Mutating a minibinder against an SCP domain-containing protein from Glomerellales

The binder covered the edge of a beta sheet on its target, an SCP domain-containing protein from Glomerellales, along with the loops and helices beside that edge. In the starting design, a minibinder of 63 residues, the fourth strand paired with a target strand through backbone hydrogen bonds. All structures and binding outcomes described here came from computational prediction, and none was measured in an experiment.

Target sequence: MQSAALEAHNIHRLNNSAPALEWGSDYAGYALQTAQTCVFEHDLTPGGGGYGQNLAMWGATDGDSLGAAKAVSQATTNMWYNGELNLYSPNFYGGEPDMSNFMQWGHYTQVVWVDTTTLGCAVHFCEKGTMDPNMGVWYTVCNYFPAGNMQGAFAKNVLPPGNAPTVTA

Starting binder sequence: MRRERPMGFRRLRDDDGRELWASLTLIEDFDDRGRPFRAPRKLTLYRRDADGELVPIAIEMIA

The predicted pose of the binder on its target:
């Protein structure tokens, strides 16, 4: 899982001219505490907070064999990056975005946030009947330090994507 | 406190031309005073079973 999380983030960070992330085992441990709750909610209480956080859940009736590595790759690439990069308006680059649609693109901006140096993720398989009544759910939590999405800092931290081909996981 | 509200329901076709249905559900989070403060959206996919009932087959959500 660790290698998959770093590879997925660092492919996208390269495309957006951001330095590669390094693994933070403390932040991964905090992510595991959050993921093991099987409650889909931001939770910065582990470690006393002060880090950024992206959440994803995915499940399918035939999805119980997906695995942690694939789950974090899909969350990072398909959901947070591919699903949101075109929602960050091209005229936001070089300045401060209009924050009214932050929930539509704030995961993308955290993934590519230049000043973030440290990534710690966890994936927990939440059994059928915990997060969803009909299927098991792969719960992915990634913590980021320093936290991204700081008002006044978007221009220097969210650089436009380059010409790399769209990848899918 | 959390409440789910349906936002829409749409018929789709998969790559084989088979019927799929998609719903978008608003997941409302309320503070201790009952005020809404966050509303992430959940996507659910369905197929019809042999009895014609819509059965959920996949979900995703981010926050």
């Amino acid at each position: 899982m660790q290698s998959a999380a770093l590879e997925a983030h660092n492919i996208h960070r390269l495309n957006n001219s951001a330095p590669a992330l390094e693994w933070g085992s403390d932040y991964a441990g905090y992510a595991l505490q959050t993921a093991q709750t099987c409650v889909f909610e931001h939770d910065l209480t582990p470690g006393g907070g002060g880090y950024g956080q992206n959440l994803a859940m995915w499940g399918a009736t035939d999805g119980d064999s997906l695995g942690a590595a694939k789950a974090v790759s899909q969350a990072t690439t398909n959901m947070w990056y591919n699903g949101e990069l075109n929602l960050y308006s091209p005229n936001f680059y070089g300045g401060e975005p209009d924050m009214s649609n932050f929930m539509q693109w704030g995961h993308y901006t955290q993934v590519v946030w230049v000043d973030t140096t440290t990534l710690g993720c966890a994936v927990h398989f939440c059994e059928k009947g915990t997060m969803d009544p009909n299927m098991g759910v792969w719960y992915t939590v990634c913590n980021y330090f320093p936290a991204g999405n700081m008002q006044g800092a978007f221009a220097k931290n969210v650089l436009p994507p380059g010409n790399a081909p769209t990848v899918t996981a | 406190m959390r409440r789910e509200r349906p936002m829409g329901f749409r018929r789709l076709r998969d790559d084989d031309g088979r019927e799929l249905w998609a719903s978008l559900t608003l997941i409302e989070d309320f503070d201790d005073r009952g005020r809404p403060f966050r509303a992430p959206r959940k996507l659910t996919l369905y197929r019809r079973d042999a009895d014609g009932e819509l059965v959920p087959i996949a979900i995703e959500m981010i926050a």

The first mutant carried Ala63Lys, at the tip of the binder's fourth strand. The alanine had rested on target Phe40 and Leu55, with its backbone hydrogen-bonded to target Leu55 and His107. Predicted affinity was essentially unchanged. The lysine kept those contacts and added a salt bridge to target Glu41 and hydrogen bonds with target Phe40 and His42. These polar contacts may only have repaid the cost of taking a flexible, charged residue out of water. The starting design was retained.

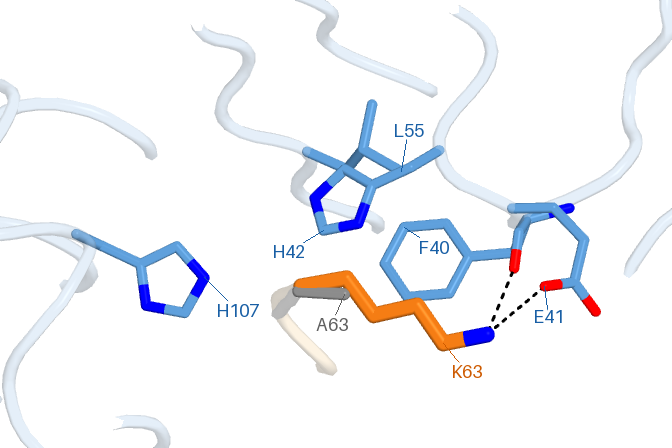
Ala63Lys beside target Phe40, Glu41, His42, Leu55 and His107, with the old side chain gray, the new one orange and target residues blue. Each close-up shows one of several predicted models, with close polar atoms joined by dashes; the text follows the consensus of the predictions, so the two can differ.

The next mutant combined Ile57Val, Ile59Pro, Met61Leu and Ala63Arg. The original residues had paired with the backbones of target Thr61, Gly59, Met57 and Leu55, respectively. The result was a large predicted loss, and the mutations were dropped. The binder could not be placed reliably on the target. Proline, which lacks the amide hydrogen used in strand pairing, was the likeliest cause, although it was not tested alone.

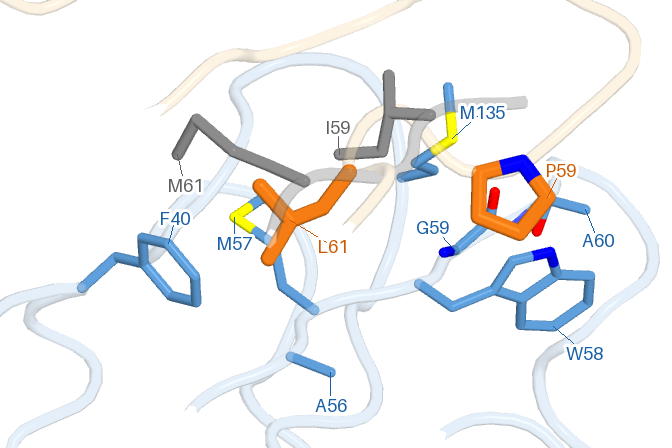
Ile59Pro and Met61Leu laid onto the earlier design's pose, near target Phe40, Met57, Gly59 and Met135.

Pro40Ile changed a residue in the binder's third strand that had made no consistent contact with the target. This mutant was predicted to bind more tightly and became the best design so far. The isoleucine lay against target Phe40. Binder Arg38 gained a salt bridge to target Glu41, and binder Ala39 and Glu60 reached target Met103 and Trp58, respectively. Binder Lys42 lost its salt bridge to target Asp132, and binder Ile62 lost touch with target Ala56 and Trp80. Covering an aromatic ring with a hydrophobic, strand-favoring residue probably drew the third strand into the interface.

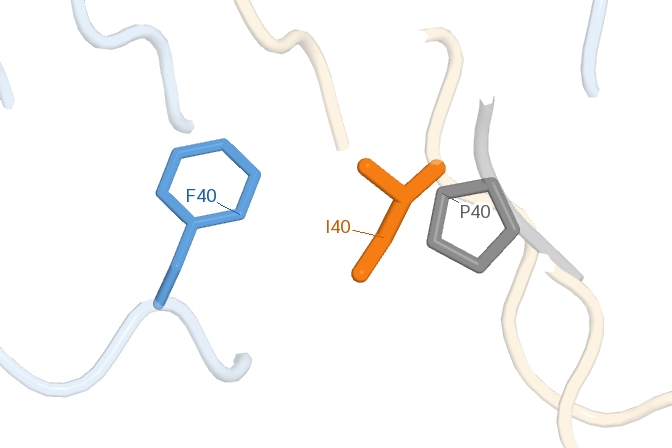
Pro40Ile next to target Phe40.

Glu60Phe and Ile62Glu were then made together in the fourth strand. Binder Glu60 had touched target Trp58 and Met79, and binder Ile62 had touched target Met79 and His107. Predicted affinity fell, so neither was kept. No dependable model of the complex emerged, leaving no contacts to show which mutation was responsible.

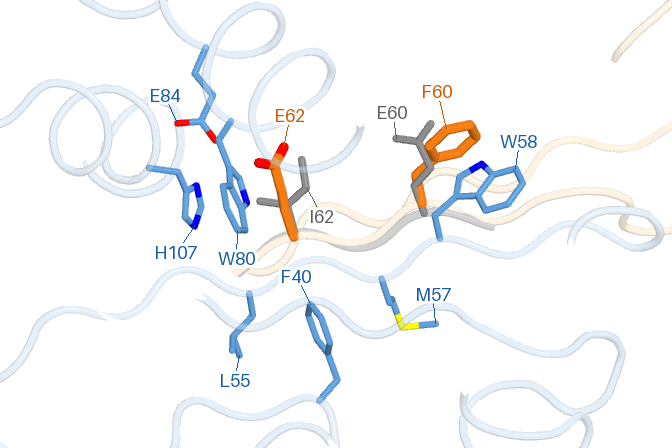
Glu60Phe and Ile62Glu with target Met57, Trp58, Trp80, Glu84 and His107.

Ile62Glu was next tried alone, replacing the isoleucine that sat against the target's helical residues Met79 and His107. The mutant was predicted to bind more weakly and was set aside. The glutamate still touched both, reached target Trp80 and hydrogen-bonded to target His107, but it also lay close to target Glu84. Repulsion between the two acids, and the cost of partly burying a charge, probably outweighed the new bond.

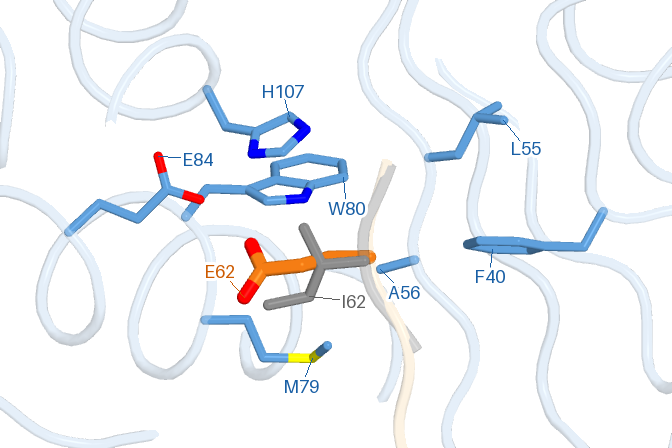
Ile62Glu among target Met79, Trp80, Glu84 and His107.

Ala58Glu lengthened a fourth-strand side chain that had touched only target Ala60. Predicted affinity rose, and the mutation joined Pro40Ile in the best design so far. The glutamate kept the old contact, lay along target Trp58 and formed a hydrogen bond with it. Tryptophan offers both a broad nonpolar face and a hydrogen-bond donor, which plausibly suited a longer side chain ending in an acceptor.

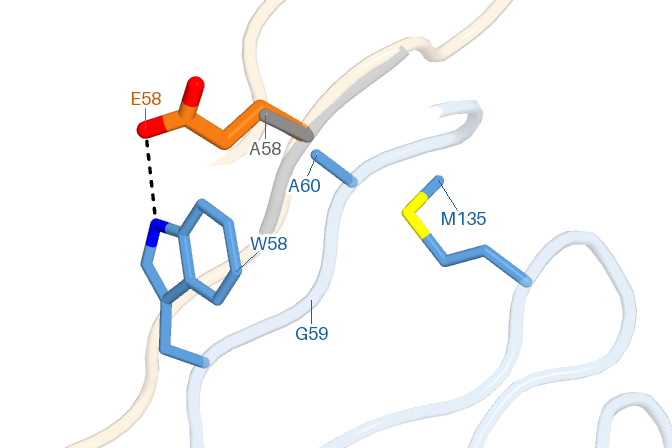
Ala58Glu with target Trp58, Gly59, Ala60 and Met135.

Met61Lys replaced a binder methionine that had leaned on target Phe40 and Met57 and paired with the latter's backbone. Predicted binding stayed about level, and the methionine remained. The lysine made the same contacts, suggesting that its long hydrocarbon stem could stand in for methionine.

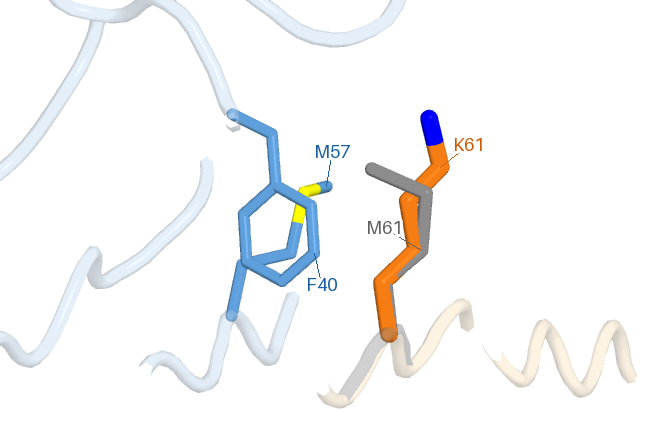
Met61Lys beside target Phe40 and Met57.

Ile62Val trimmed one carbon from the side chain facing target Met79 and His107. There was no clear predicted gain or loss, and the mutation was not adopted. Valine reached both residues, although binder Arg41 lost a hydrogen bond to the backbone of target Met103. A smaller branched hydrophobic residue appeared sufficient here.

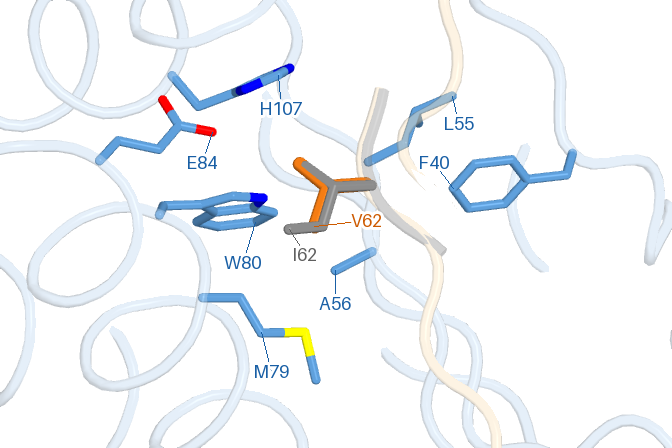
Ile62Val near target Met79, Trp80 and His107.

Arg38Gln and Ile57Val came as a pair. Binder Arg38, in the third strand, had by then simply rested against target Glu41, while binder Ile57 had paired with the backbone of target Thr61. The pair gave a predicted gain, and both entered the best design so far. The glutamine touched target Glu41 and His42 and hydrogen-bonded to the backbone of the latter, while binder Ala63 lost a backbone hydrogen bond to that histidine. The valine preserved the strand pairing. The new loop contacts pointed to the glutamine, but its effect was not isolated.

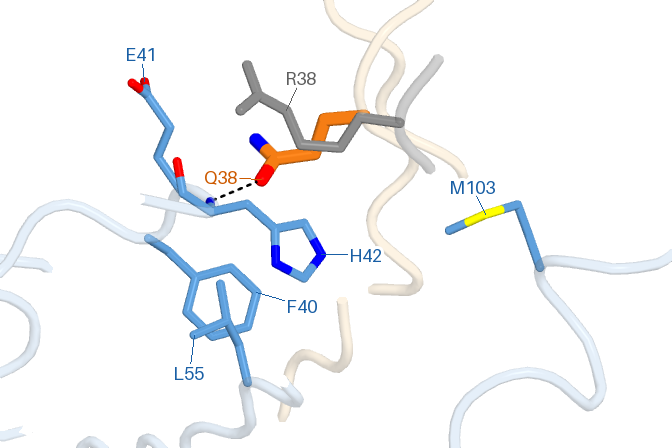
Arg38Gln by target Phe40, Glu41 and His42.

Val57Ile and Ala63Leu altered both ends of the paired strand. The valine had bonded to the backbone of target Thr61, and the alanine had contacted target Phe40, Leu55 and His107. Binding was predicted to be weaker, and the mutant was discarded. Both positions kept their contacts, and the leucine also reached target Glu41 and His42, while binder Gln38 lost its hold on them. Leucine and glutamine seemed to compete for that loop, though this exchange did not by itself explain the outcome.

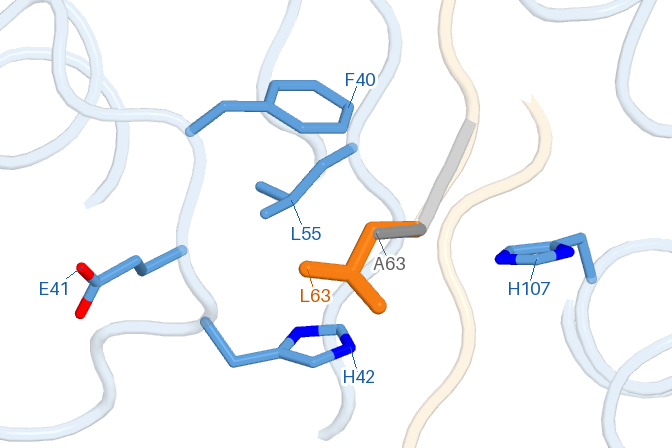
Ala63Leu with target Phe40, Glu41, His42, Leu55 and His107.

Val57Ile was then combined with Ile62Val, changing the residue paired with target Thr61 and the one against target Met79 and His107. Predicted affinity hardly moved, and the best design so far stood. Both positions held their contacts, and binder Arg41 again lost its bond to target Met103. Isoleucine and valine looked largely interchangeable at these sites.

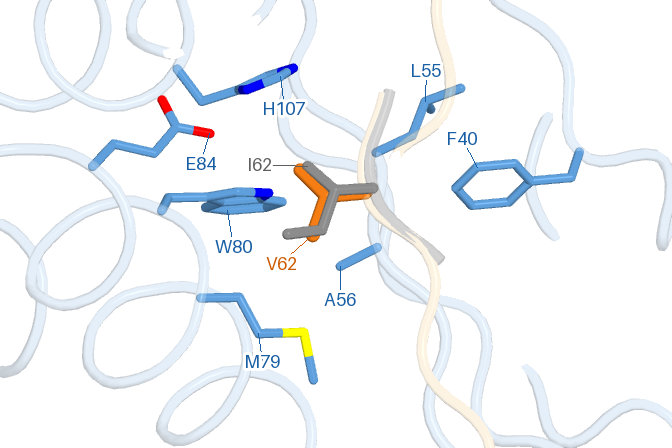
Ile62Val facing target Met79, Trp80 and His107.

Another mutant carried Arg2Tyr and Glu60Val. Binder Arg2, in the first strand, had only grazed target Phe40, and binder Glu60 had lain against target Met79. A predicted loss followed, and neither mutation was kept. The tyrosine found no lasting partner, the valine still touched target Met79, and binder Arg41 lost its bond to target Met103. That bond had disappeared before without a predicted penalty, so the contacts left this result unexplained.

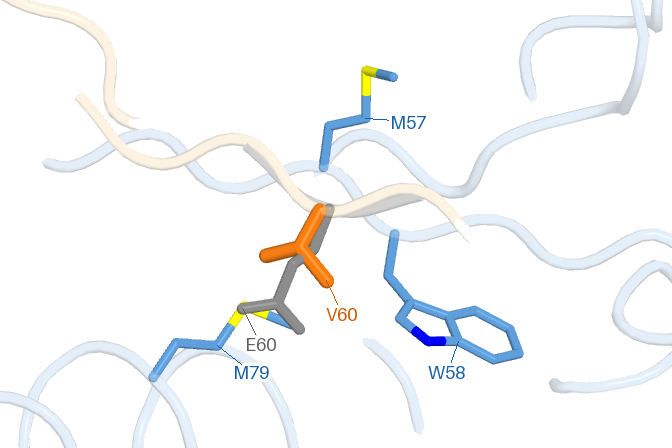
Glu60Val near target Met57, Trp58 and Met79.

Ile40Gln, Arg41Met, Val57Ala and Met61Gln were introduced together. Binder Ile40 and Met61 had both covered target Phe40, and binder Arg41 had formed a salt bridge with target Glu84 and a hydrogen bond to the backbone of target Met103. Binder Val57 and Met61 had taken part in the strand pairing. Predicted affinity fell sharply, and the set was rejected. The binder's position became too uncertain to assign contacts. Removing both the hydrophobic cover and the salt bridge could account for the loss, but no single mutation could be blamed.

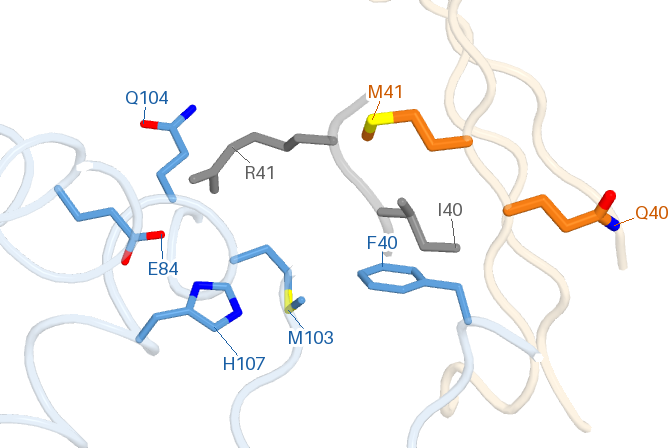
Ile40Gln and Arg41Met laid onto the earlier design's pose, with target Phe40, Glu84, Met103, Gln104 and His107.

Ile59Ser put a small polar residue in the middle of the fourth strand, where the isoleucine had touched target Met57, Gly59 and Met135. The mutant was predicted to bind about as tightly as before and was not carried forward. Serine kept the backbone pairing with target Gly59 and the contact with target Met135, and it hydrogen-bonded to target Asp132. Binder Met61 also reached target Met131. These additions may have offset the reduced packing.

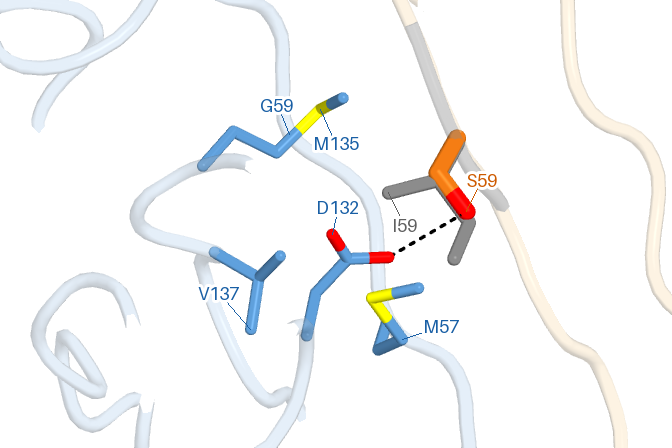
Ile59Ser among target Met57, Gly59, Asp132 and Met135.

Glu60Gln, Met61Lys, Ile62Val and Ala63Leu rewrote the end of the fourth strand. On the target, the glutamate had touched Met79, the methionine Phe40 and Met57, the isoleucine Met79 and His107, and the alanine Phe40, Leu55 and His107. Tighter binding was predicted, making this the best design so far. Those contacts persisted, while the glutamine added target Trp58, the valine target Trp80, and the leucine target Glu41 and His42. Binder Arg41 settled against target Glu84, and binder Gln38 again lost its loop contacts. Removing a negative charge and adding a positive one may have suited a site bordered by acidic residues. Still, Glu60Gln was never tested alone, and the others had appeared only in neutral or unfavorable mutants, so the credit went to the combination.

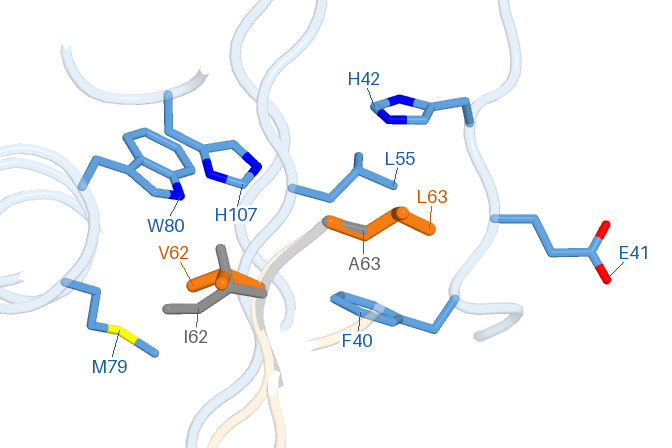
Ile62Val and Ala63Leu with target Phe40, Glu41, His42, Leu55, Met79, Trp80 and His107.

Pro6Leu changed a first-strand residue that had no regular contact with the target. It made no appreciable difference to predicted affinity, and the proline stayed. The leucine found no target partner either, presumably because it lay too far from the interface.

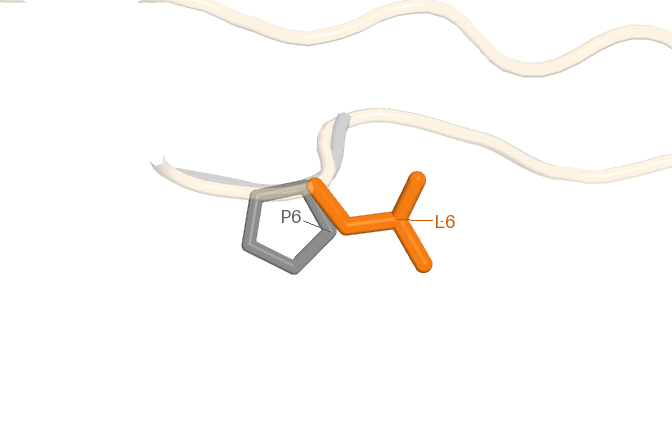
Pro6Leu, with no target residue near enough to be drawn.

The best design overall carried Arg38Gln, Pro40Ile, Ile57Val, Ala58Glu, Glu60Gln, Met61Lys, Ile62Val and Ala63Leu. It was predicted to bind far more tightly than the starting design, and its interface was modelled with confidence.

Final binder sequence: MRRERPMGFRRLRDDDGRELWASLTLIEDFDDRGRPFQAIRKLTLYRRDADGELVPVEIQKVL

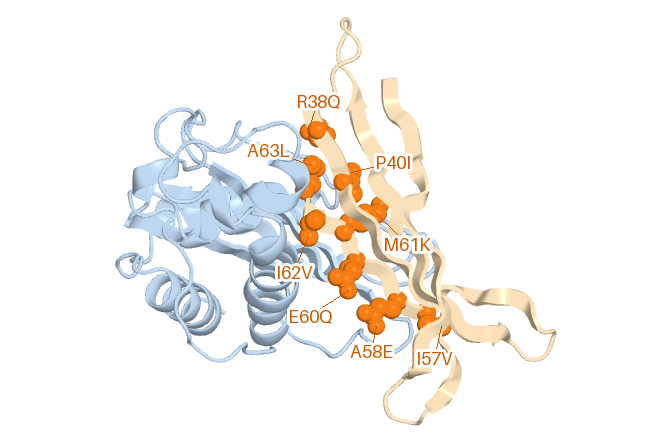
The whole final complex, with the target pale blue, the binder pale orange and the side chains that differ from the start as orange spheres.

Taken together, the predictions favored a binder that extended the target's sheet, with binder positions 57, 59, 61 and 63 pairing with the backbones of target Thr61, Gly59, Met57 and Leu55. Their side chains had some latitude: valine or isoleucine at 57, isoleucine or serine at 59, and a long methionine or lysine at 61. Position 63 accepted alanine or lysine, while the outcome with leucine depended on the accompanying mutations. Between these positions, the predictions favored glutamate at 58 to meet target Trp58, glutamine or glutamate at 60 beside target Met79, and a branched hydrophobic residue at 62 against target Met79 and His107. On the binder's third strand, they favored a hydrophobic isoleucine at 40 over target Phe40, and the best design also used binder Arg41 to pair with target Glu84.

The clearest thing to avoid was an acidic residue at binder position 62, close to target Glu84. Proline within the paired strand, phenylalanine or valine at binder position 60, and glutamines over target Phe40 combined with removal of binder Arg41 also accompanied predicted losses, though only in mutants that carried other changes.